Shaping a nanobody against a fungal C2 domain

A histidine in a loop near the target's C-terminus is the most distinctive residue of this site, surrounded by side chains from the binder's framework, CDR1 and CDR2. The target is a C2 domain-containing protein from the Diversisporales fungi, and the binder is a 115-residue nanobody. Every structure described here is a model, and each effect on binding comes from computation rather than experiment.

Target sequence: MTRGILSVHVVEGKNLRDLDDVGQGDPYCEVWIDSPKHKSHTDARNGTTTPVWDKMFHYNVNGQPELHIRIMDDDVFTDEVVGCATIPLDYVYKHNYKDFWVDLPDHRGRNNGKIHLVLEFNPKH

Starting nanobody: QVQLQESGGGLVQPGGSLRLSCAASGSISRFAFMGWYRQPPGKQREWVATIFDDGGTDYADSVKGRFAISRDNAKNTVYLQMNDLKPEDTAVYYCNALWGSKFSWGQGTQVTVSS

Computed backbone of the complex, before any changes:
Amino acid sequence: MTRGILSVHVVEGKNLRDLDDVGQGDPYCEVWIDSPKHKSHTDARNGTTTPVWDKMFHYNVNGQPELHIRIMDDDVFTDEVVGCATIPLDYVYKHNYKDFWVDLPDHRGRNNGKIHLVLEFNPKH
Amino acid sequence: QVQLQESGGGLVQPGGSLRLSCAASGSISRFAFMGWYRQPPGKQREWVATIFDDGGTDYADSVKGRFAISRDNAKNTVYLQMNDLKPEDTAVYYCNALWGSKFSWGQGTQVTVSS
């Protein structure tokens, strides 16, 4: 049904909120499907609100309903969550491909930017 | 569209405790986060607490150490335990959740802290 390989390309971010109170952040992304204990992550990008990560992840999937993604700020003391989203996978299971920008709202009600994702589903059997 | 319903508000004396509940119409394990905001009388809505999909939590400075957010995924419910309540905690408390890239909000529950 929806068994195969999901490829997740975390391309770039734009208009990410600048954490001015402590200077510009060092943003990186966390990505997972099944358990937050098995997160994939990009490298952090120094002091930018327009990072380019250009990182590809591959997951074995069997009908999981959504992809989880967060932007984190890599900090000396404690990394902070900058923005979050969940991405329904029903479209990419049906169409095998999705290239889009996704908003990553901040939990404190502060506006944040978006990231560019390219999803590709390669069904097996 | 996810439906959220708060409960557990009421009148309580200073120093007292209340536990708010927020029941969701769908699986809360699919949200990026759920949380609580409050709107004090005559003021703007302000953030109170958040619980993320990995179980991490974050609190406004004004409630740290007194409030605790938790969830029960089996019951699709998020809780806010409020201890050592003060008159300035008087507000309508709103549950929210982020699913996809969109917020859902409950209708609110009144908490009044008065002697």

Residues are numbered sequentially along each chain, not by an antibody scheme. The histidine is target H107, and its loop adjoins a surface of strands that includes C84 and T86, with the charged E66, K39 and R70 also within the binder's reach. Each round mutates the baseline, meaning the best design so far, and is compared with it.

The first round tests G100L in CDR3, where the binder's glycine hydrogen-bonds through its backbone to target T86. As a result of G100L, predicted affinity holds, and the baseline stays. The leucine packs on target P88, but the bonds to T86 disappear. Nearby, binder W99 comes to rest on target E66 while binder S101 stops packing on target D103. The gains and losses may roughly cancel.

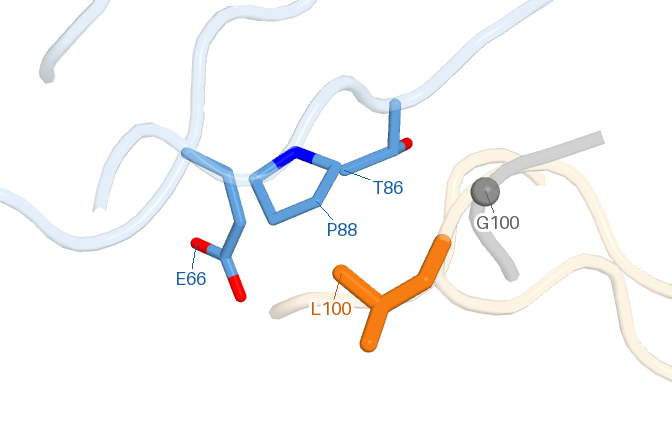
G100L near target E66, T86 and P88, with the old side chain in gray, the new one in orange and the target's residues in blue. Throughout, dashed lines are the polar contacts of just the one model drawn; the description keeps to bonds found in a majority of the models.

Round two makes T50L in CDR2, at a threonine that packs against target H107. Binding-wise, the T50L variant is predicted to be severely impaired. The model finds no reliable placement for the nanobody, so there are no new contacts to examine. A plausible inference is that the space beside the histidine accepts a small side chain and cannot accommodate leucine.

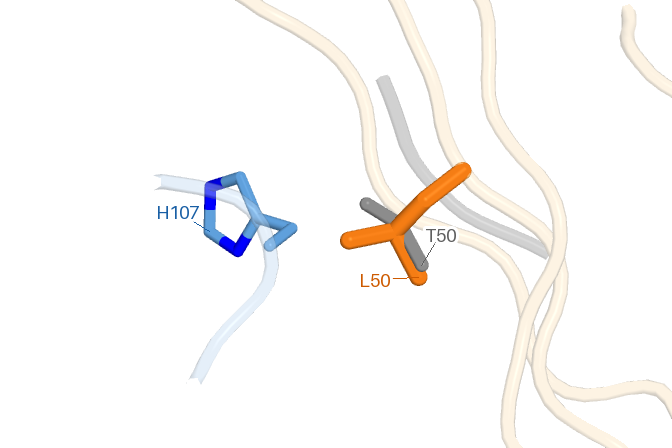
T50L beside target H107.

Round three introduces D54L, also in CDR2. The binder's aspartate lies against target P36 and forms salt bridges with K39 and R70. The bottom line on D54L is far poorer predicted binding, again without a trustworthy bound arrangement. Leucine is close to aspartate in size but uncharged, so the likely cause is that the target's basic side chains lose their partner.

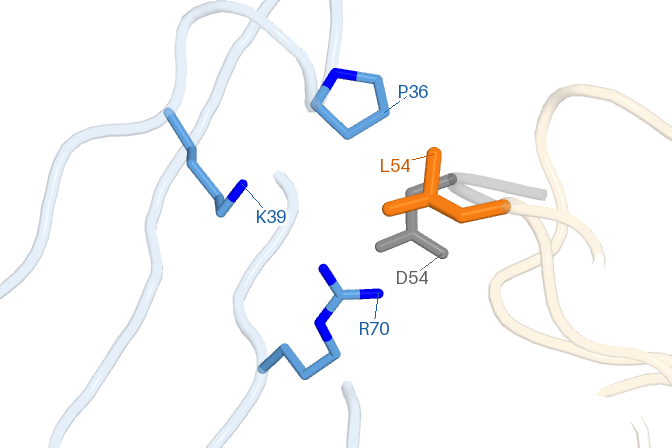
D54L with target P36, K39 and R70.

Round four tests W99Y in CDR3, where the tryptophan only grazes target T86. In the W99Y variant, the modelled bond with the target is stronger than in the baseline, and the mutation is carried forward. The tyrosine packs on target E66 and hydrogen-bonds to it. The smaller ring seems to settle against the glutamate more readily, although this round cannot separate packing from hydrogen bonding.

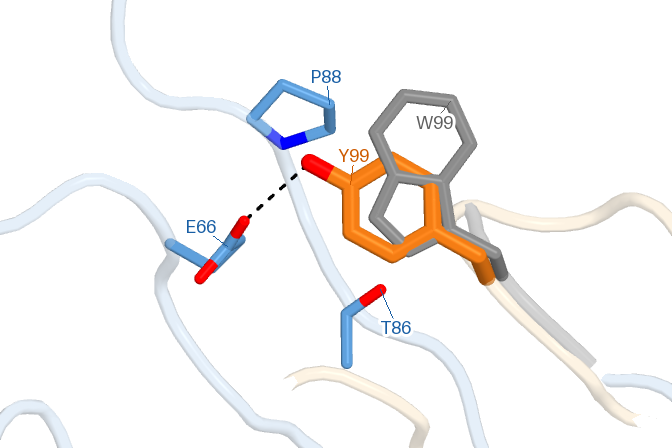
W99Y with target E66, T86 and P88.

Round five combines F33N/T50L. Binder F33, in CDR1, packs on target C84 and H107, and T50 touches the same histidine. As a result of the pair, predicted affinity decreases sharply, and no dependable complex emerges. T50L was already this damaging alone, so the round says little about asparagine at 33, except that it does not rescue the leucine.

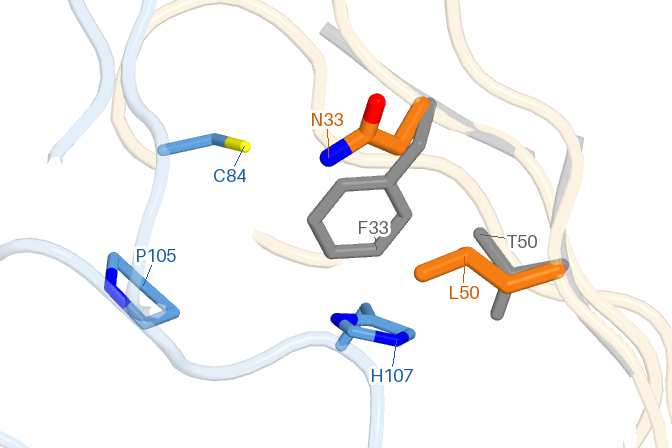
F33N/T50L, laid onto the earlier design's pose, with target C84, P105 and H107.

Round six makes L98Y/F103Q in CDR3. Both original side chains pack on target P105, and L98 also reaches C84. In terms of computed binding, this variant is impaired. Y98 keeps P105, exchanges C84 for A85 and hydrogen-bonds to the backbone of target D103, while Q103 scarcely reaches the proline. Binder S101 loses its hold on D103, and binder D53 gains a salt bridge with target R70. Thinner nonpolar cover over C84 and P105 may explain the loss, but it cannot be assigned to either mutation.

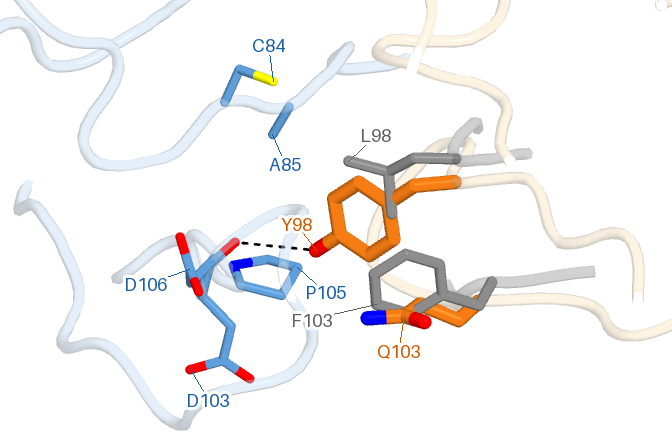
L98Y/F103Q with target C84, A85, D103, P105 and D106.

Round seven tests R30L/Y99W, changing the binder residues that meet target E66. R30, in CDR1, packs on it and forms a salt bridge, and Y99 packs on it and donates a hydrogen bond. The bottom line on R30L/Y99W is poorer predicted binding. L30 still touches E66 but cannot pair with its charge, and W99 returns to brushing T86. The D53 bridge to R70 appears here too. Undoing the tyrosine substitution could account for the decline by itself, so the cost of R30L remains uncertain.

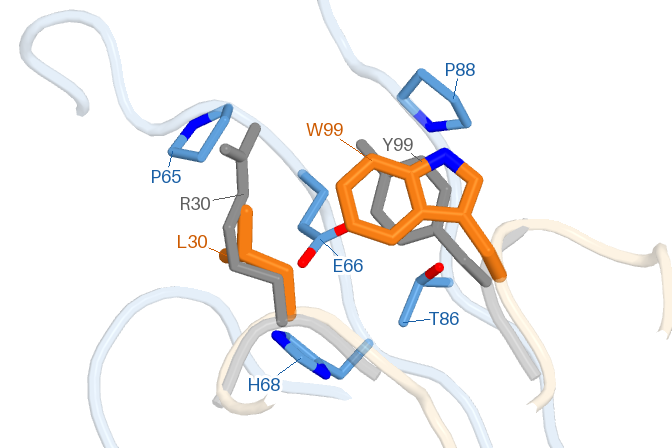
R30L/Y99W with target P65, E66, H68, T86 and P88.

Round eight makes G100A, at the glycine whose backbone bonds to target T86. In the G100A variant, the computed bond with the target is about as strong as in the baseline, which is retained. Alanine keeps the backbone-to-backbone hydrogen bond and adds packing on P88. Elsewhere, binder D53 pairs with R70 and binder R30 leaves E66. Position 100 appears to have room for a side chain, with no net benefit from filling it.

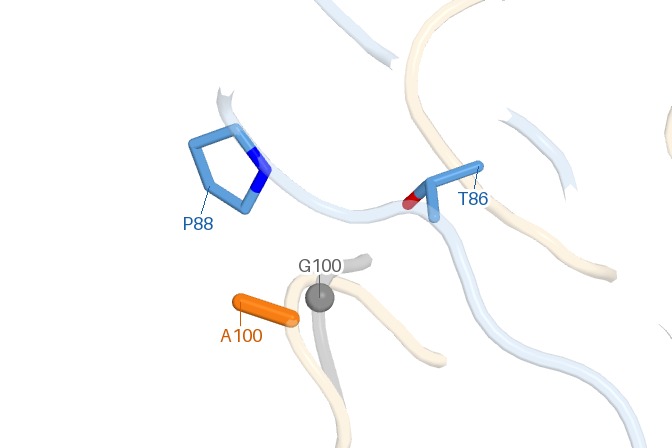
G100A with target T86 and P88.

Round nine pairs F33P/G100S, replacing the ring that lies on target C84 and H107 and the glycine bonded to T86. As a result of F33P/G100S, expected affinity decreases. S100 preserves the backbone pairing, but P33 touches only C84, and binder F52 loses its contact with that cysteine. At target E66, a hydrogen bond from binder S29 replaces the contacts of R30, while binder Y99 gains packing on T86. Since position 100 has tolerated other changes, proline is the likelier cause, being short and restrictive to the backbone, though it is not tested alone.

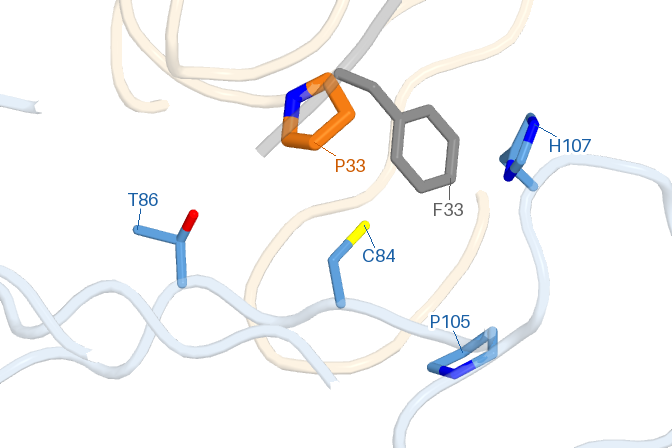
F33P with target C84, T86, P105 and H107.

Round ten tests F33L/S101T. Alongside the change to the ring on C84 and H107, it replaces a CDR3 serine that packs on target D103 and hydrogen-bonds to its backbone. Binding-wise, the F33L/S101T variant is predicted to be improved, and it becomes the baseline, with Y99 retained. L33 reaches both C84 and H107, so these contacts do not need an aromatic ring. T101 gives up the hydrogen bond and only skims target A85, T86, V102, D103 and P105. The contacts do not explain the gain, and neither mutation can be credited separately.

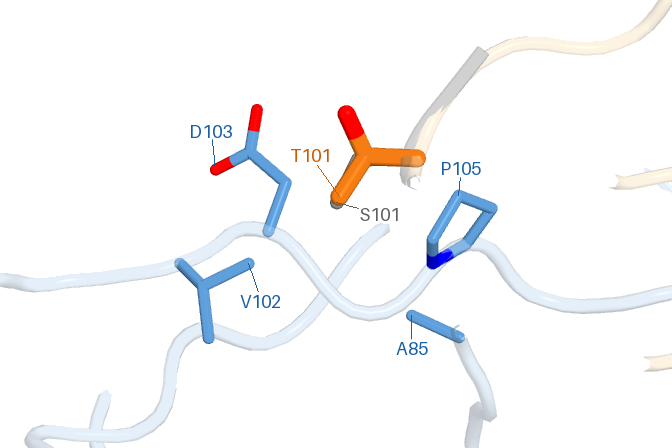
S101T with target A85, V102, D103 and P105.

Round eleven makes D54E. In the current baseline, the aspartate packs on target P36 and K39 and forms salt bridges with K39 and R70. The bottom line on D54E is weaker predicted binding. Glutamate keeps P36 and R70 but loses K39. Its neighbour D53 slips off target W32, while binder T101 gains packing on D103. Read with D54L, this suggests that both charge and length matter, with the shorter acid better placed to serve the lysine and arginine together.

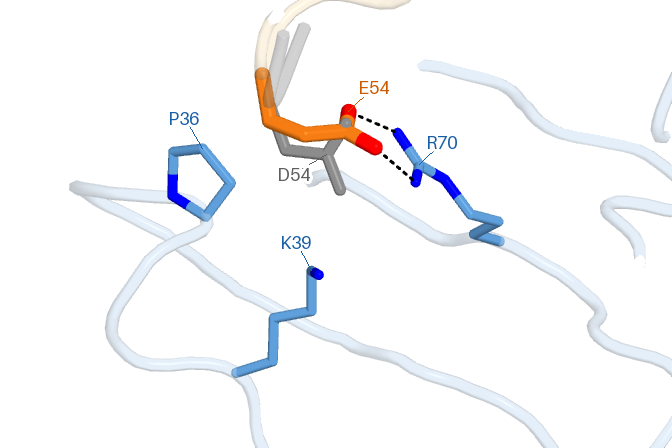
D54E with target P36, K39 and R70.

Round twelve introduces Y99N, at the tyrosine that packs on and hydrogen-bonds to target E66. In the Y99N variant, the modelled bond with the target is weaker than in the baseline. Asparagine makes no lasting contact. CDR1 also loosens, as R30 loses target P65 and its salt bridge with E66, and A32 leaves target A85. A short polar side chain probably cannot reach the glutamate or support the neighbouring loop as the ring does.

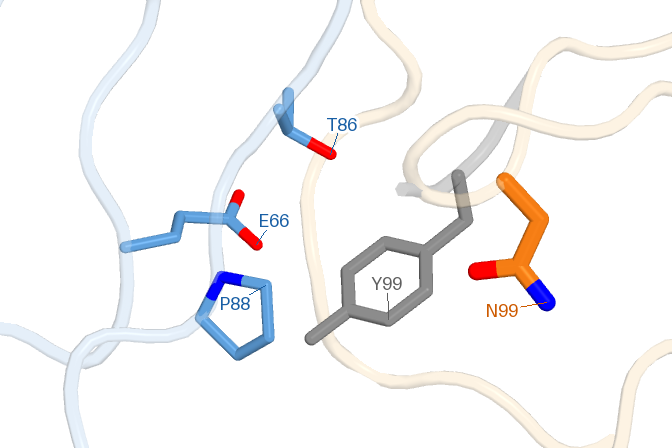
Y99N with target E66, T86 and P88.

Round thirteen tests R30E, reversing the charge of an arginine that packs on target P65 and E66 and forms a salt bridge with the latter. As a result of R30E, computed affinity decreases. E30 still touches E66, which puts like charges close together, and binder Y99 loses both its packing and its hydrogen bond there. Repulsion is the likely cause. Because the salt bridge vanished in G100A without a net penalty, the evidence against an acid here is firmer than the evidence that arginine is required.

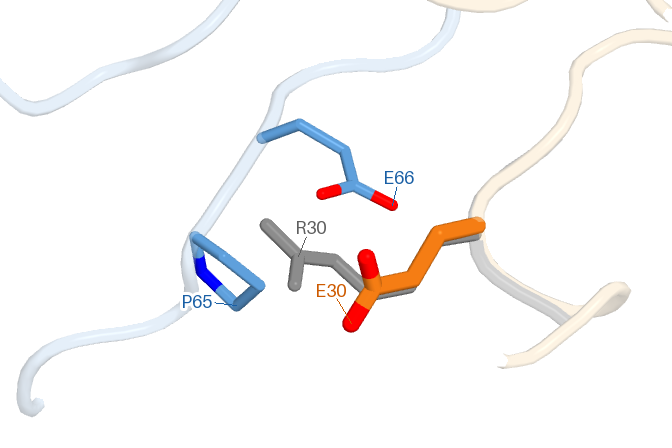
R30E with target P65 and E66.

Round fourteen makes F103R in CDR3, where the binder's phenylalanine rests on target P105. For binding, the F103R variant is predicted to be impaired. Arginine leaves the proline and hydrogen-bonds to the backbone of target D106 and H107, while binder D53 gains packing on target H68. Aromatic rings stack well on proline, and exposed hydrogen bonds, which compete with water, probably make a poor substitute. The earlier glutamine at this position also largely lost P105.

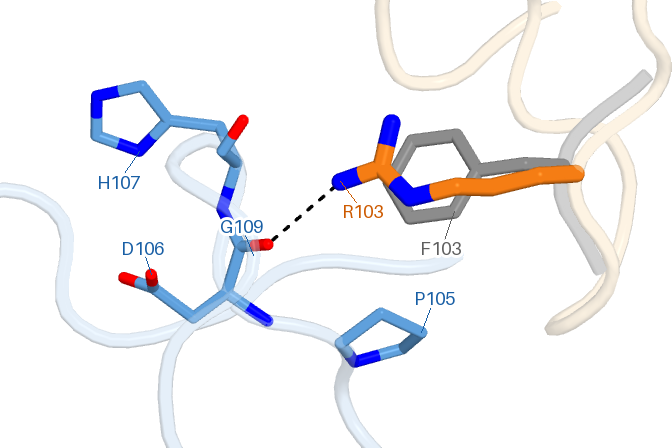
F103R with target P105, D106, H107 and G109.

Round fifteen tests L98N, at the leucine that spans target C84 and P105. The bottom line on L98N is much poorer predicted binding. Asparagine loses C84 and only brushes P105, and a new hydrogen bond from the backbone of binder R30 to target T86 does not compensate. The patch seems to need nonpolar cover, which an amide cannot supply. This also fits the earlier decline with tyrosine at 98, which likewise left C84.

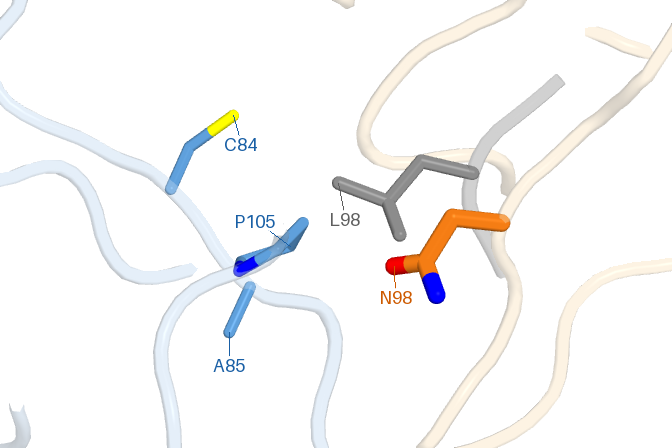
L98N with target C84, A85 and P105.

Round sixteen makes Y99F, removing the hydroxyl from the ring that packs on and hydrogen-bonds to target E66. In the Y99F variant, the predicted bond with the target is about as strong as in the baseline, which stays in place. Phenylalanine keeps the packing without the hydrogen bond. Together with the tryptophan and asparagine variants, this implies that the fit of a six-membered ring matters more than the hydroxyl.

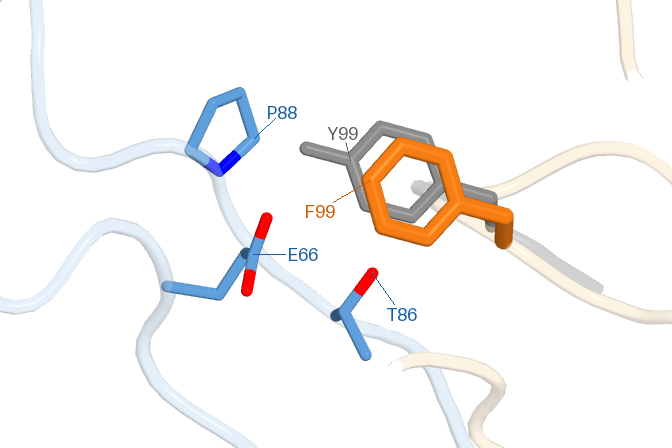
Y99F with target E66, T86 and P88.

The best design overall is the baseline from round ten, carrying F33L/W99Y/S101T. It is predicted to bind far better than the starting nanobody, and its interface is modelled with confidence.

Final nanobody: QVQLQESGGGLVQPGGSLRLSCAASGSISRFALMGWYRQPPGKQREWVATIFDDGGTDYADSVKGRFAISRDNAKNTVYLQMNDLKPEDTAVYYCNALYGTKFSWGQGTQVTVSS

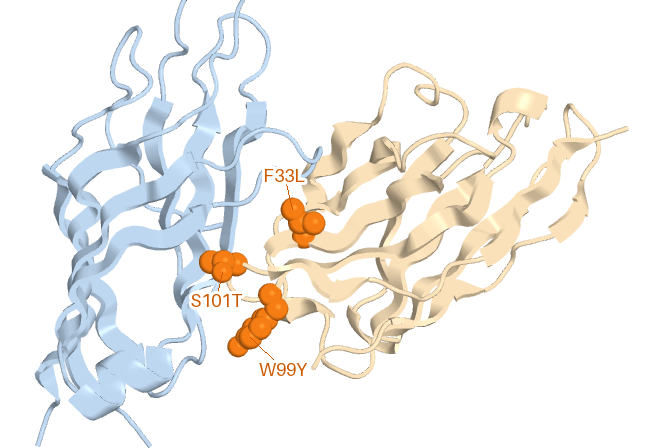
The final complex, with the target in pale blue, the binder in pale orange and the side chains that differ from the start as orange spheres.

The predictions favor a binder that covers target C84 and P105 with nonpolar side chains, leucine at 98 and phenylalanine at 103, and encloses target H107 with a small threonine at 50 and a hydrophobic residue at 33. Leucine at 33 is favored in combination with threonine at 101. Binder Y37, W47, F52 and D58 also contact the histidine, but their importance is untested. Target K39 and R70 are best served by aspartate at 54, and E66 by tyrosine or phenylalanine at 99, with arginine a compatible neighbour at 30. Position 100, facing T86, accepts glycine, alanine or leucine. The changes to avoid, as modelled, are leucine at 50, an uncharged or longer side chain at 54, an acid at 30, tryptophan or asparagine at 99, polar replacements at 98 and 103, and probably proline at 33.